User: The target is HPr, the phosphocarrier protein of the phosphotransferase system, from Eubacteriales.

Target sequence: MERKVTIVNASGLHARPAGMFVKKASEFKSSVEIEFNGKKINAKSIMGVMSLGLAKGNEIKIIANGEDAQSALDALVALVESGFGE

Starting nanobody, numbered sequentially along the chain: QVQLQESGGGLVQAGGSLRLSCAASGRTSSIISVGWFRQAPGKEREFVATVFLEDGLAVYADFVKGRFTLSRDNAKNMVYLQMNSLKPEDTAVYYCGALTKDVGGFSEGYYAYWGQGTQVTVSS

Predicted starting complex, target first:
């Protein structure tokens, strides 16, 4: 199960926004991954998320598998679209 | 420009507890977060947990499973890792690292300053 979303905040998915994303992803039992430019990483790893170098305007794919995958995608897409409070 | 020093390591039986401390000095106002990492012999350094100093947001590796808790004392430039329910597989050298606001504030999104490490040994 997967969703595409575009990064809208100035900082992108670095530092504190990455921490917020990872913390939210970790609330779900499903596996969660981010795919960008052919690279796929564990969305529950802050080091992995920061390694993508995601910036404003980048389109990513969020991939979730498990019983709560739909809820995970809904929450994470909403968080990204909110701009992480920026 | 940032110096870090770990303390609190030691030998403990499985199920036991240790509290690690990370003391920061130098340009501490540049620190965004302080993280804990560990390295067992023959393995890559792996992330354990980090805390963002501005608001206390903490992020933990999945293997922690509520066993470890970060806390901070910004006035003393200290970060603490309380480790409970320790297992033999937690045996490693534990390092604290600082993610800092260098030129641009996102200098590749990694921890650039490290302490010397403190040994944690958990006996079965």
């Amino acid at each position: 199960m997967e969703r595409k979303v575009t990064i809208v905040n100035a900082s992108g998915l670095h530092a504190r926004p990455a921490g917020m994303f990872v913390k939210k992803a970790s609330e779900f039992k499903s596996s969660v991954e981010i795919e960008f430019n052919g690279k796929k990483i564990n969305a529950k790893s802050i080091m992995g998320v920061m390694s993508l170098g995601l910036a404003k305007g980048n389109e990513i794919k969020i991939i979730a598998n498990g019983e709560d995958a739909q809820s995970a995608l809904d929450a994470l897409v909403a968080l990204v679209e909110s701009g992480f409070g920026e | 420009q940032v110096q870090l020093q770990e303390s609190g390591g030691g030998l403990v039986q499985a199920g036991g507890s240790l509290r690690l401390s990370c003391a920061a000095s130098g340009r501490t106002s540049s620190i965004i977060s302080v993280g804990w990492f560990r390295q067992a012999p023959g393995k890559e350094r792996e992330f354990v947990a980090t805390v963002f100093l501005e608001d206390g947001l903490a992020v933990y590796a999945d293997f922690v499973k509520g066993r470890f808790t970060l806390s901070r004392d910004n006035a003393k430039n200290m970060v603490y890792l309380q480790m409970n329910s320790l297992k033999p597989e937690d045996t490693a050298v534990y390092y604290c690292g600082a993610l800092t606001k260098d030129v641009g504030g996102f200098s590749e999104g990694y921890y650039a300053y490290w302490g010397q490490g403190t040994q944690v040994t958990v006996s079965s």

Expert: All structures and outcomes here are computed predictions, with no experiment to confirm them.

User: The first candidate gives the binder isoleucine in place of Thr50, valine in place of Leu99 and threonine in place of Tyr111. The originals respectively graze target Ile46 and rest against Ala15 and Met47. Would this help or hurt the interaction?

Expert: Hurt, and badly, by prediction. No reliable pose emerges. Smaller side chains at 99 and 111 may cost hydrophobic contact, but no single swap can be blamed.

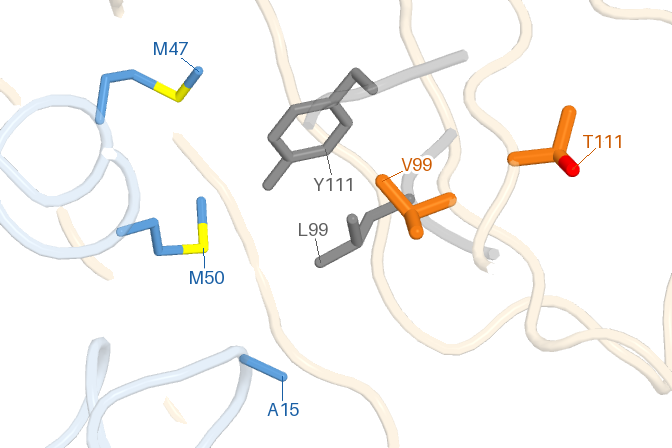
Valine in place of Leu99 and threonine in place of Tyr111 are overlaid on the earlier pose, old side chains gray and new orange, with target Ala15, Met47 and Met50 blue. Throughout, dashed lines are the polar contacts of just the one model drawn; only those that persist from model to model count as bonds in the text.

User: Next come phenylalanine in place of Leu57, alanine in place of Val59 and histidine in place of Tyr111. Leu57 covers target Gly19, Met20 and Lys23, Val59 meets target Gly19, Val22 and Ile46, and Tyr111 meets target Met47. Does this candidate hold on more tightly?

Expert: Seemingly not; its predicted grip loosens greatly, and its placement is uncertain. Reshaping these side chains together probably spoils the fit against a largely nonpolar surface.

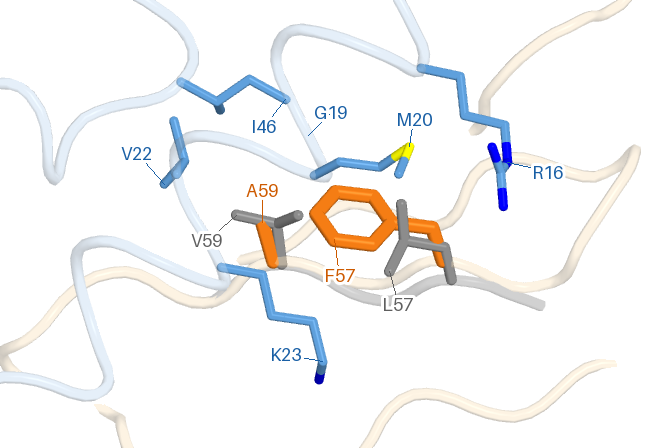
Phenylalanine in place of Leu57 and alanine in place of Val59 are overlaid on the earlier pose near target Gly19, Met20 and Ile46.

User: Which direction does affinity move with phenylalanine in place of both Leu57 and Tyr111, at those same contacts?

Expert: Steeply downward in the prediction, again without a dependable pose. A rigid ring may fit the target helix less well than leucine, though this candidate cannot separate that from losing the tyrosine hydroxyl.

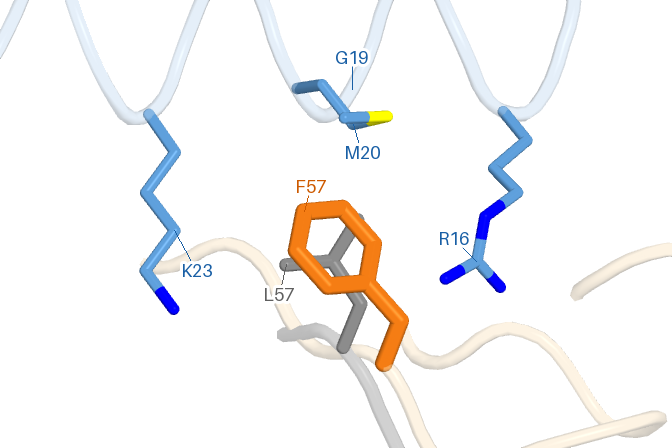
Phenylalanine in place of Leu57 appears with target Arg16, Gly19, Met20 and Lys23.

User: Take serine in place of Thr50, which grazes target Ile46, and arginine in place of Gly109, which has no stable contact. Do they compromise recognition?

Expert: Yes, predicted recognition is compromised. Neither new residue steadily touches the target, and the binder shifts. Its Asp62 and Phe106 gain contacts, while its framework residues Phe37 and Phe47 leave the target's Ile46 and Met47 patch. That trade may be unfavorable here.

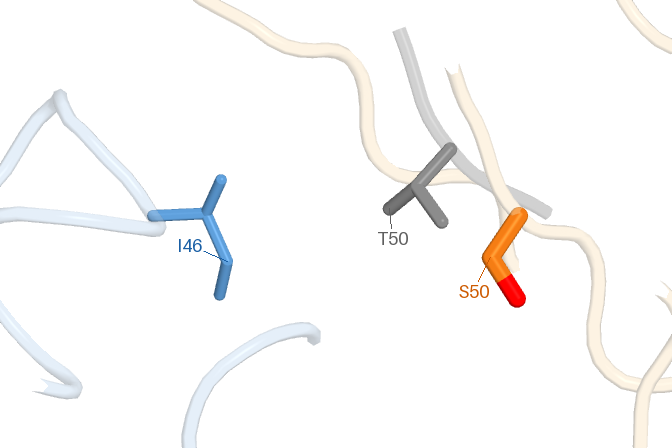
Serine in place of Thr50 is shown with target Ile46.

User: Would isoleucine in place of Val34, which lacks a stable contact, and phenylalanine in place of Tyr111, against target Met47, help or hurt?

Expert: Neither, really, as modelled, so the starting design remains the template for further swaps. Ile34 makes no lasting contact, and Phe111 still lies against target Met47. The hydroxyl looks dispensable, which points to Phe57 as the likelier problem in the double phenylalanine candidate.

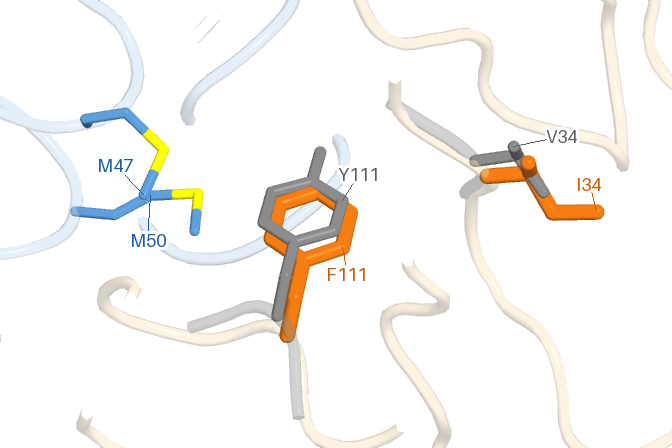
Phenylalanine in place of Tyr111 and isoleucine in place of Val34 appear with target Met47 and Met50.

User: Does the binder hold on more tightly with aspartate in place of Ala58, which brushes target Lys23, and proline in place of Gly104, which has no steady partner?

Expert: Seemingly yes; predicted binding improves, and this becomes the template. Asp58 in CDR2 forms a salt bridge and a backbone hydrogen bond with target Lys23, and binder Ser107 now meets target His14. Charge pairing is a plausible reason, although proline may also contribute by stiffening CDR3.

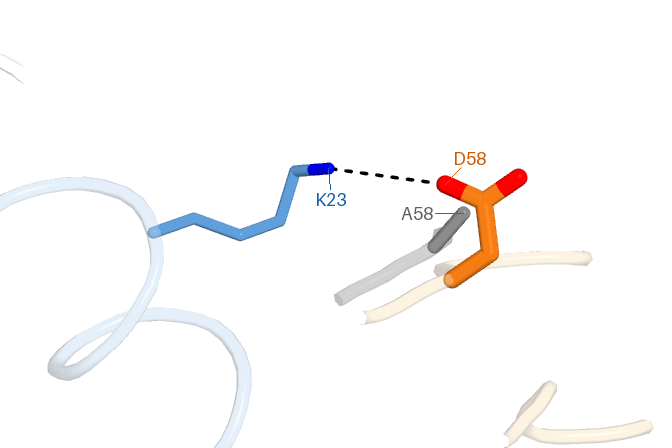
Aspartate in place of Ala58 is shown with target Lys23.

User: Now consider alanine in place of Asp58, glycine in place of Ser107 and aspartate in place of Ala112. The first two originals engage target Lys23 and His14, and the third nothing consistently. Which way does affinity move?

Expert: Downward, by prediction. None of the new residues keeps a steady contact, and the pose shifts, taking binder Phe37 and Phe47 off the target despite new hydrogen bonds elsewhere. Losing the salt bridge probably contributes.

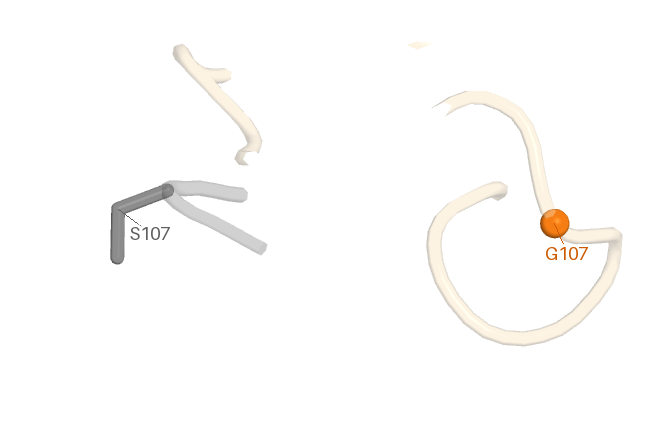
Glycine in place of Ser107 is shown with the old binder overlaid on the new pose.

User: Is recognition compromised by leucine in place of Phe52 and glutamate in place of both Leu57 and Asp58? Phe52 touches target Ala15, Arg16 and Ile46, Leu57 covers target Gly19, Met20 and Lys23, and Asp58 pairs with that lysine.

Expert: Yes, severely in the prediction, which yields no trustworthy pose. Removing an aromatic face and putting charge on a nonpolar contact could each be costly.

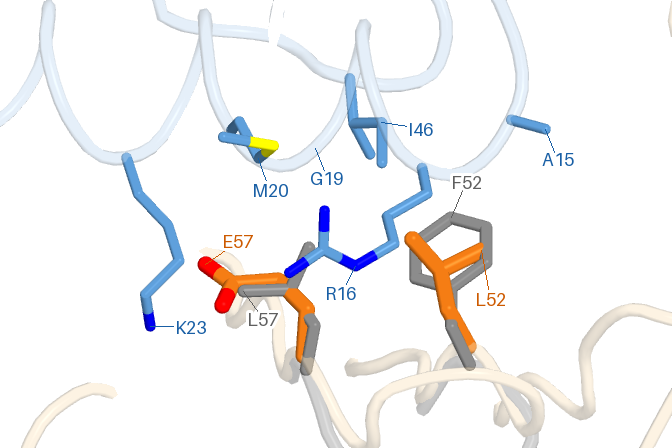
Leucine in place of Phe52 and glutamate in place of Leu57 are overlaid on the earlier pose near target Ala15, Arg16 and Met20.

User: Would tyrosine in place of Leu57, on that same helix, and isoleucine in place of Phe106, against target Ala15, help or hurt?

Expert: Hurt, with a large predicted loss and no settled placement. Tyrosine echoes phenylalanine, suggesting that rings suit position 57 poorly, but the swap at 106 may matter too.

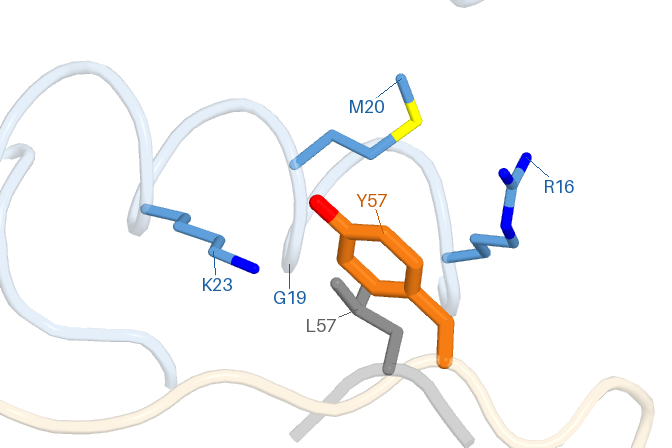
Tyrosine in place of Leu57 appears with target Arg16, Gly19, Met20 and Lys23.

User: Another candidate has tyrosine in place of Ile32, glutamate in place of Thr100 and arginine in place of Lys101. Ile32 brushes target Ala15, and the others have no steady partner. Does it grip more tightly?

Expert: Seemingly yes, as computed, and all three swaps enter the template. Tyr32 only grazes target Arg16, and the other two make no lasting contact. The pose shifts: binder Asp62 hydrogen-bonds to target Ser45 and binder Asp102 meets target Ala15, while binder Phe37, Phe47 and Phe52 lose some packing. The benefit may be indirect, and it suggests that losing framework contacts is not always harmful.

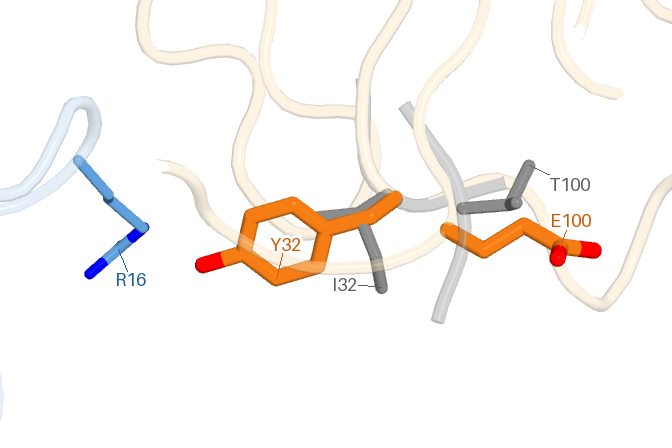
Tyrosine in place of Ile32 and glutamate in place of Thr100 appear with target Arg16, the old binder overlaid on the new pose.

User: Where does affinity go with lysine in place of Glu54, which lacks a stable contact, and serine in place of Gly105, which skims target Met50?

Expert: Upward, by prediction, and the template takes both. Lys54 just reaches target Arg16, Ser105 still skims target Met50, and binder Asp102 gains contact with target His14. These contacts do not readily explain the gain, especially with lysine near another positive charge.

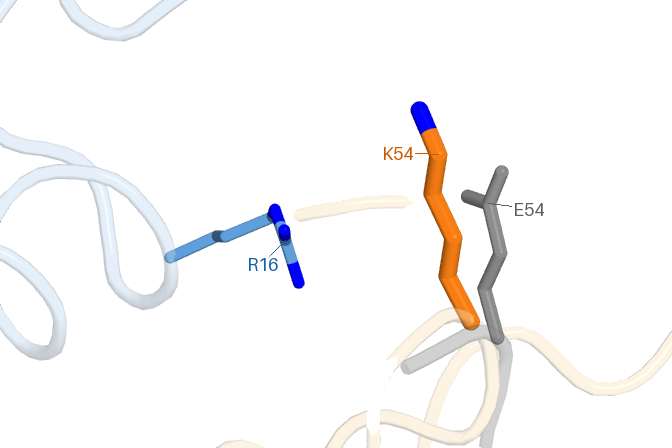
Lysine in place of Glu54 is shown with target Arg16.

User: Do leucine in place of Phe52 and threonine in place of Asp102 compromise recognition? Both originals touch target Ala15 and Arg16, and Asp102 also meets target His14 and hydrogen-bonds to the Arg16 backbone.

Expert: Yes, modelled recognition suffers greatly, leaving no reliable pose. Aspartate suits the exposed backbone amides at the start of a helix, and threonine may be a poor substitute there. The missing ring could also be responsible.

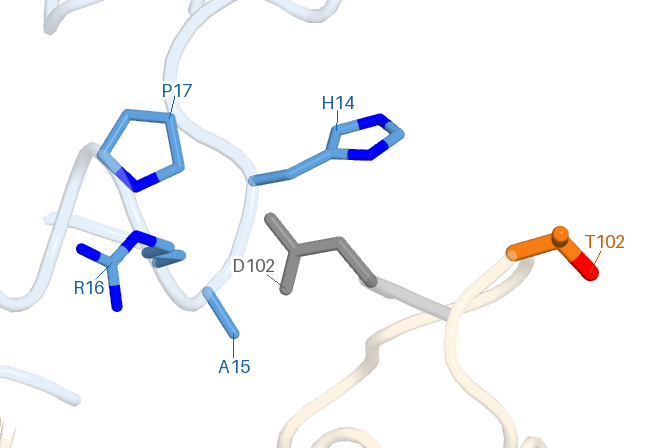
Threonine in place of Asp102 is overlaid on the earlier pose near target His14, Ala15, Arg16 and Pro17.

User: Would threonine in place of Asp55 and tyrosine in place of Val103 help or hurt? Asp55 forms a salt bridge with target Arg16, and Val103 bonds backbone to backbone with target Ala15.

Expert: Hurt, heavily, in the prediction. Tyr103 keeps the backbone bond and binder Asp102 gains a hydrogen bond to target Ala15, but Thr55 has no steady partner. The lost salt bridge is the likelier cause, although tyrosine's bulk is not ruled out.

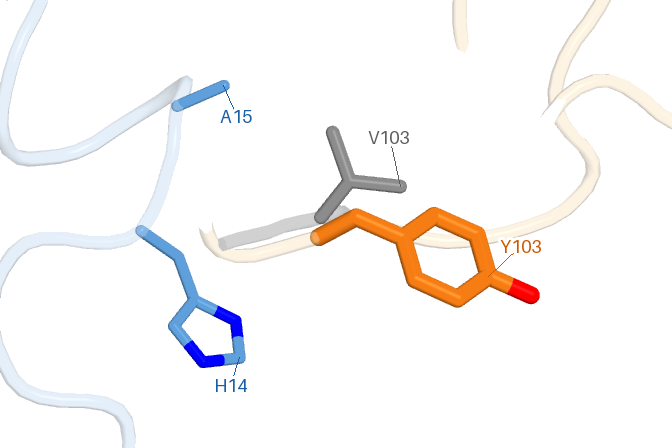
Tyrosine in place of Val103 appears with target His14 and Ala15.

User: Consider glutamine in place of Tyr32, alanine in place of Phe52 and tyrosine in place of Val59. Tyr32 grazes target Arg16, Phe52 covers target Ala15 and Arg16, and Val59 meets target Gly19 and Ile46. Is the hold tighter?

Expert: Seemingly not; the predicted grip loosens sharply and the pose is unresolved. Alanine may leave a gap, while tyrosine may crowd a spot that fits valine.

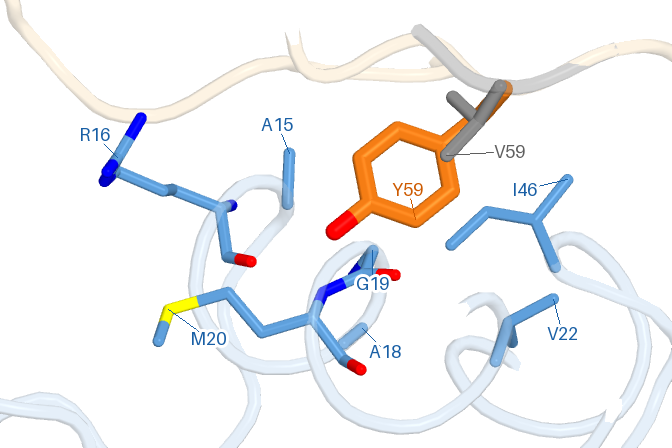
Tyrosine in place of Val59 is overlaid on the earlier pose near target Gly19, Val22 and Ile46.

User: At those same contacts, which direction does affinity take with leucine in place of Phe52 and alanine in place of Val59?

Expert: Far downward, as modelled. Leu52 keeps target Arg16 but loses Ala15, and Ala59 keeps target Ile46 but loses Gly19. Binder Asp58 also loses its backbone hydrogen bond. The smaller side chains probably underfill the space over the helix, where glycine offers no side chain to meet them.

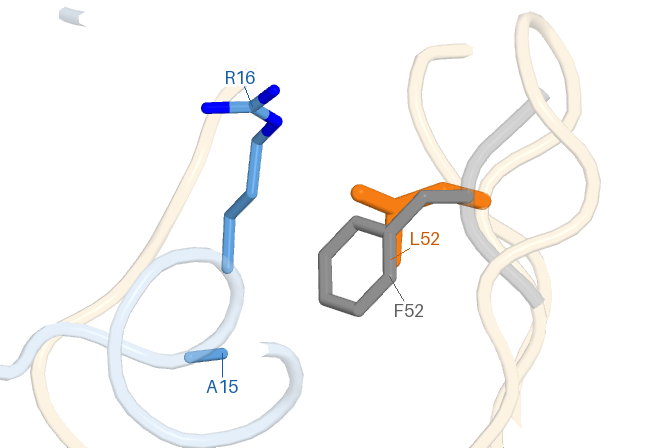
Leucine in place of Phe52 is shown with target Ala15 and Arg16.

User: Does recognition suffer with glutamate in place of Asp58, the partner of target Lys23, and aspartate in place of Val103, bonded to the backbone of target Ala15?

Expert: Yes, the predicted loss is large. Glu58 fails to hold the lysine despite its charge, so length may matter. Asp103 keeps the backbone bond, but binder Asp102, Pro104 and Phe106 each lose some packing, suggesting a disturbed CDR3 as well.

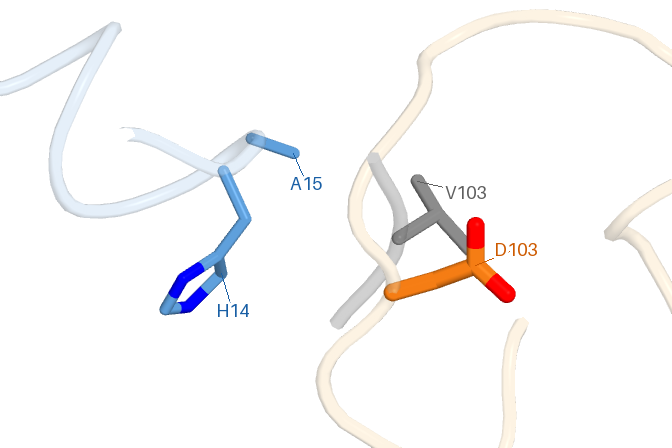
Aspartate in place of Val103 appears with target His14 and Ala15.

User: Would leucine in place of Phe52, over target Ala15 and Arg16, and serine in place of Asp58, paired with target Lys23, help or hurt?

Expert: Hurt, by a wide predicted margin. Leu52 retains only target Arg16, Ser58 has no stable contact, and binder Leu57 slips off target Met20. Poorer packing and the missing charge pair probably both count.

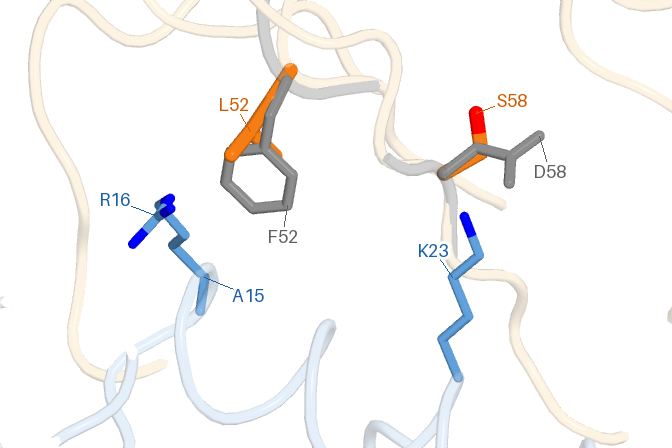
Leucine in place of Phe52 and serine in place of Asp58 appear with target Ala15, Arg16 and Lys23.

User: Does a candidate with glutamine in place of Tyr32 and tryptophan in place of Asp55 hold on more tightly? Tyr32 brushes target Arg16, and Asp55 pairs with its charge.

Expert: Seemingly not; its computed grip is far weaker, with no dependable placement. Like threonine, tryptophan cannot form the salt bridge, which strengthens the case for an acid at 55 without isolating it.

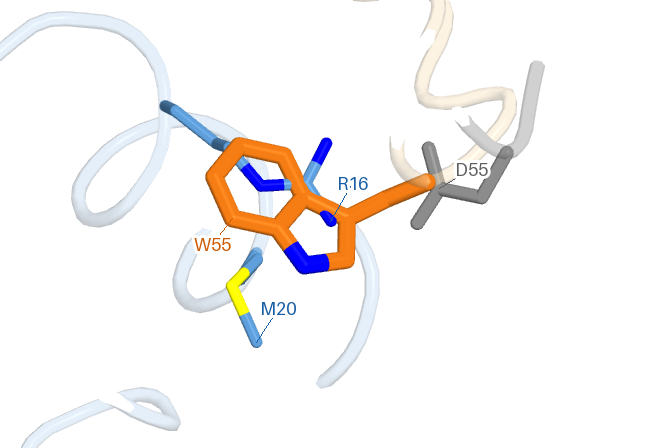
Tryptophan in place of Asp55 is overlaid on the earlier pose near target Arg16 and Met20.

User: Which way does affinity move with asparagine in place of Asp102 and lysine in place of Phe106? Asp102 engages target His14, Ala15 and Arg16, and Phe106 now nestles among target Ala15, Ile46, Met47 and Met50.

Expert: Sharply downward, by prediction. In a shifted pose, Asn102 hydrogen-bonds to target His14 but loses Arg16, and Lys106 merely skims target Ser51 and Leu52. Binder Asp62 and Val103 lose their hydrogen bonds, though some framework packing returns. Lysine probably suits the hydrophobic patch poorly, and neutral asparagine may anchor the helix start less well.

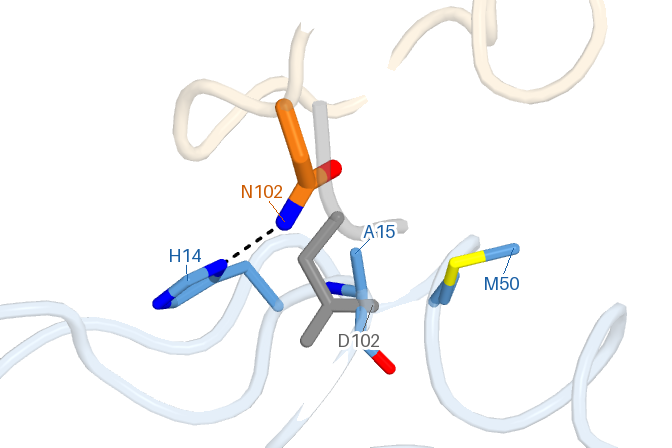
Asparagine in place of Asp102 appears with target His14, Ala15 and Met50, the old binder overlaid on the new pose.

User: Which design comes out best overall?

Expert: The last template, which carries Tyr32, Lys54, Asp58, Glu100, Arg101, Pro104 and Ser105. It is predicted to bind far better than the starting design, with a confidently modelled interface.

Final sequence: QVQLQESGGGLVQAGGSLRLSCAASGRTSSIYSVGWFRQAPGKEREFVATVFLKDGLDVYADFVKGRFTLSRDNAKNMVYLQMNSLKPEDTAVYYCGALERDVPSFSEGYYAYWGQGTQVTVSS

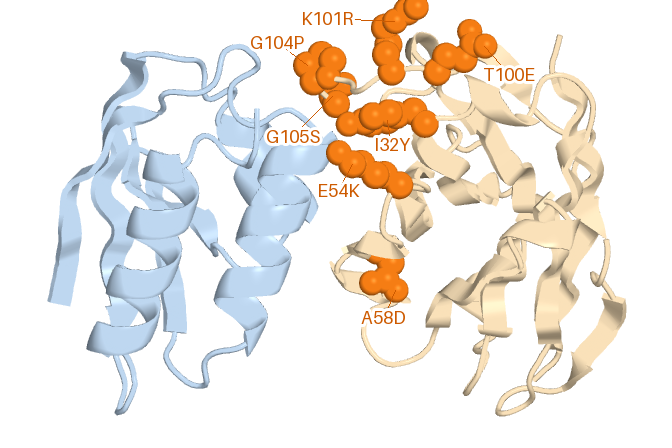
The whole final complex shows the target pale blue, the binder pale orange and the side chains that differ from the start as orange spheres.

User: What does this target want from a binder?

Expert: The predictions favor close hydrophobic packing bordered by short acidic side chains, though the swaps come in groups, so each position's role is an inference. In CDR2, they favor aromatic Phe52 over target Ala15 and Arg16, with aliphatic Leu57 and Val59 around target Gly19. Binder Asp55 and Asp58 pair with target Arg16 and Lys23 respectively.

In CDR3, they favor Asp102 at the backbone of target Arg16, Val103 bonded to the backbone of target Ala15, Pro104 against target His14, and hydrophobic Phe106 among target Ile46, Met47 and Met50. The framework adds Phe47 against target Met47 and Asp62 at target Ser45.

On the binder, the predictions argue against shrinking Phe52, putting rings or charge at 57, resizing Val59, replacing the aspartates at 55, 58 or 102, and introducing charge at 103 or 106.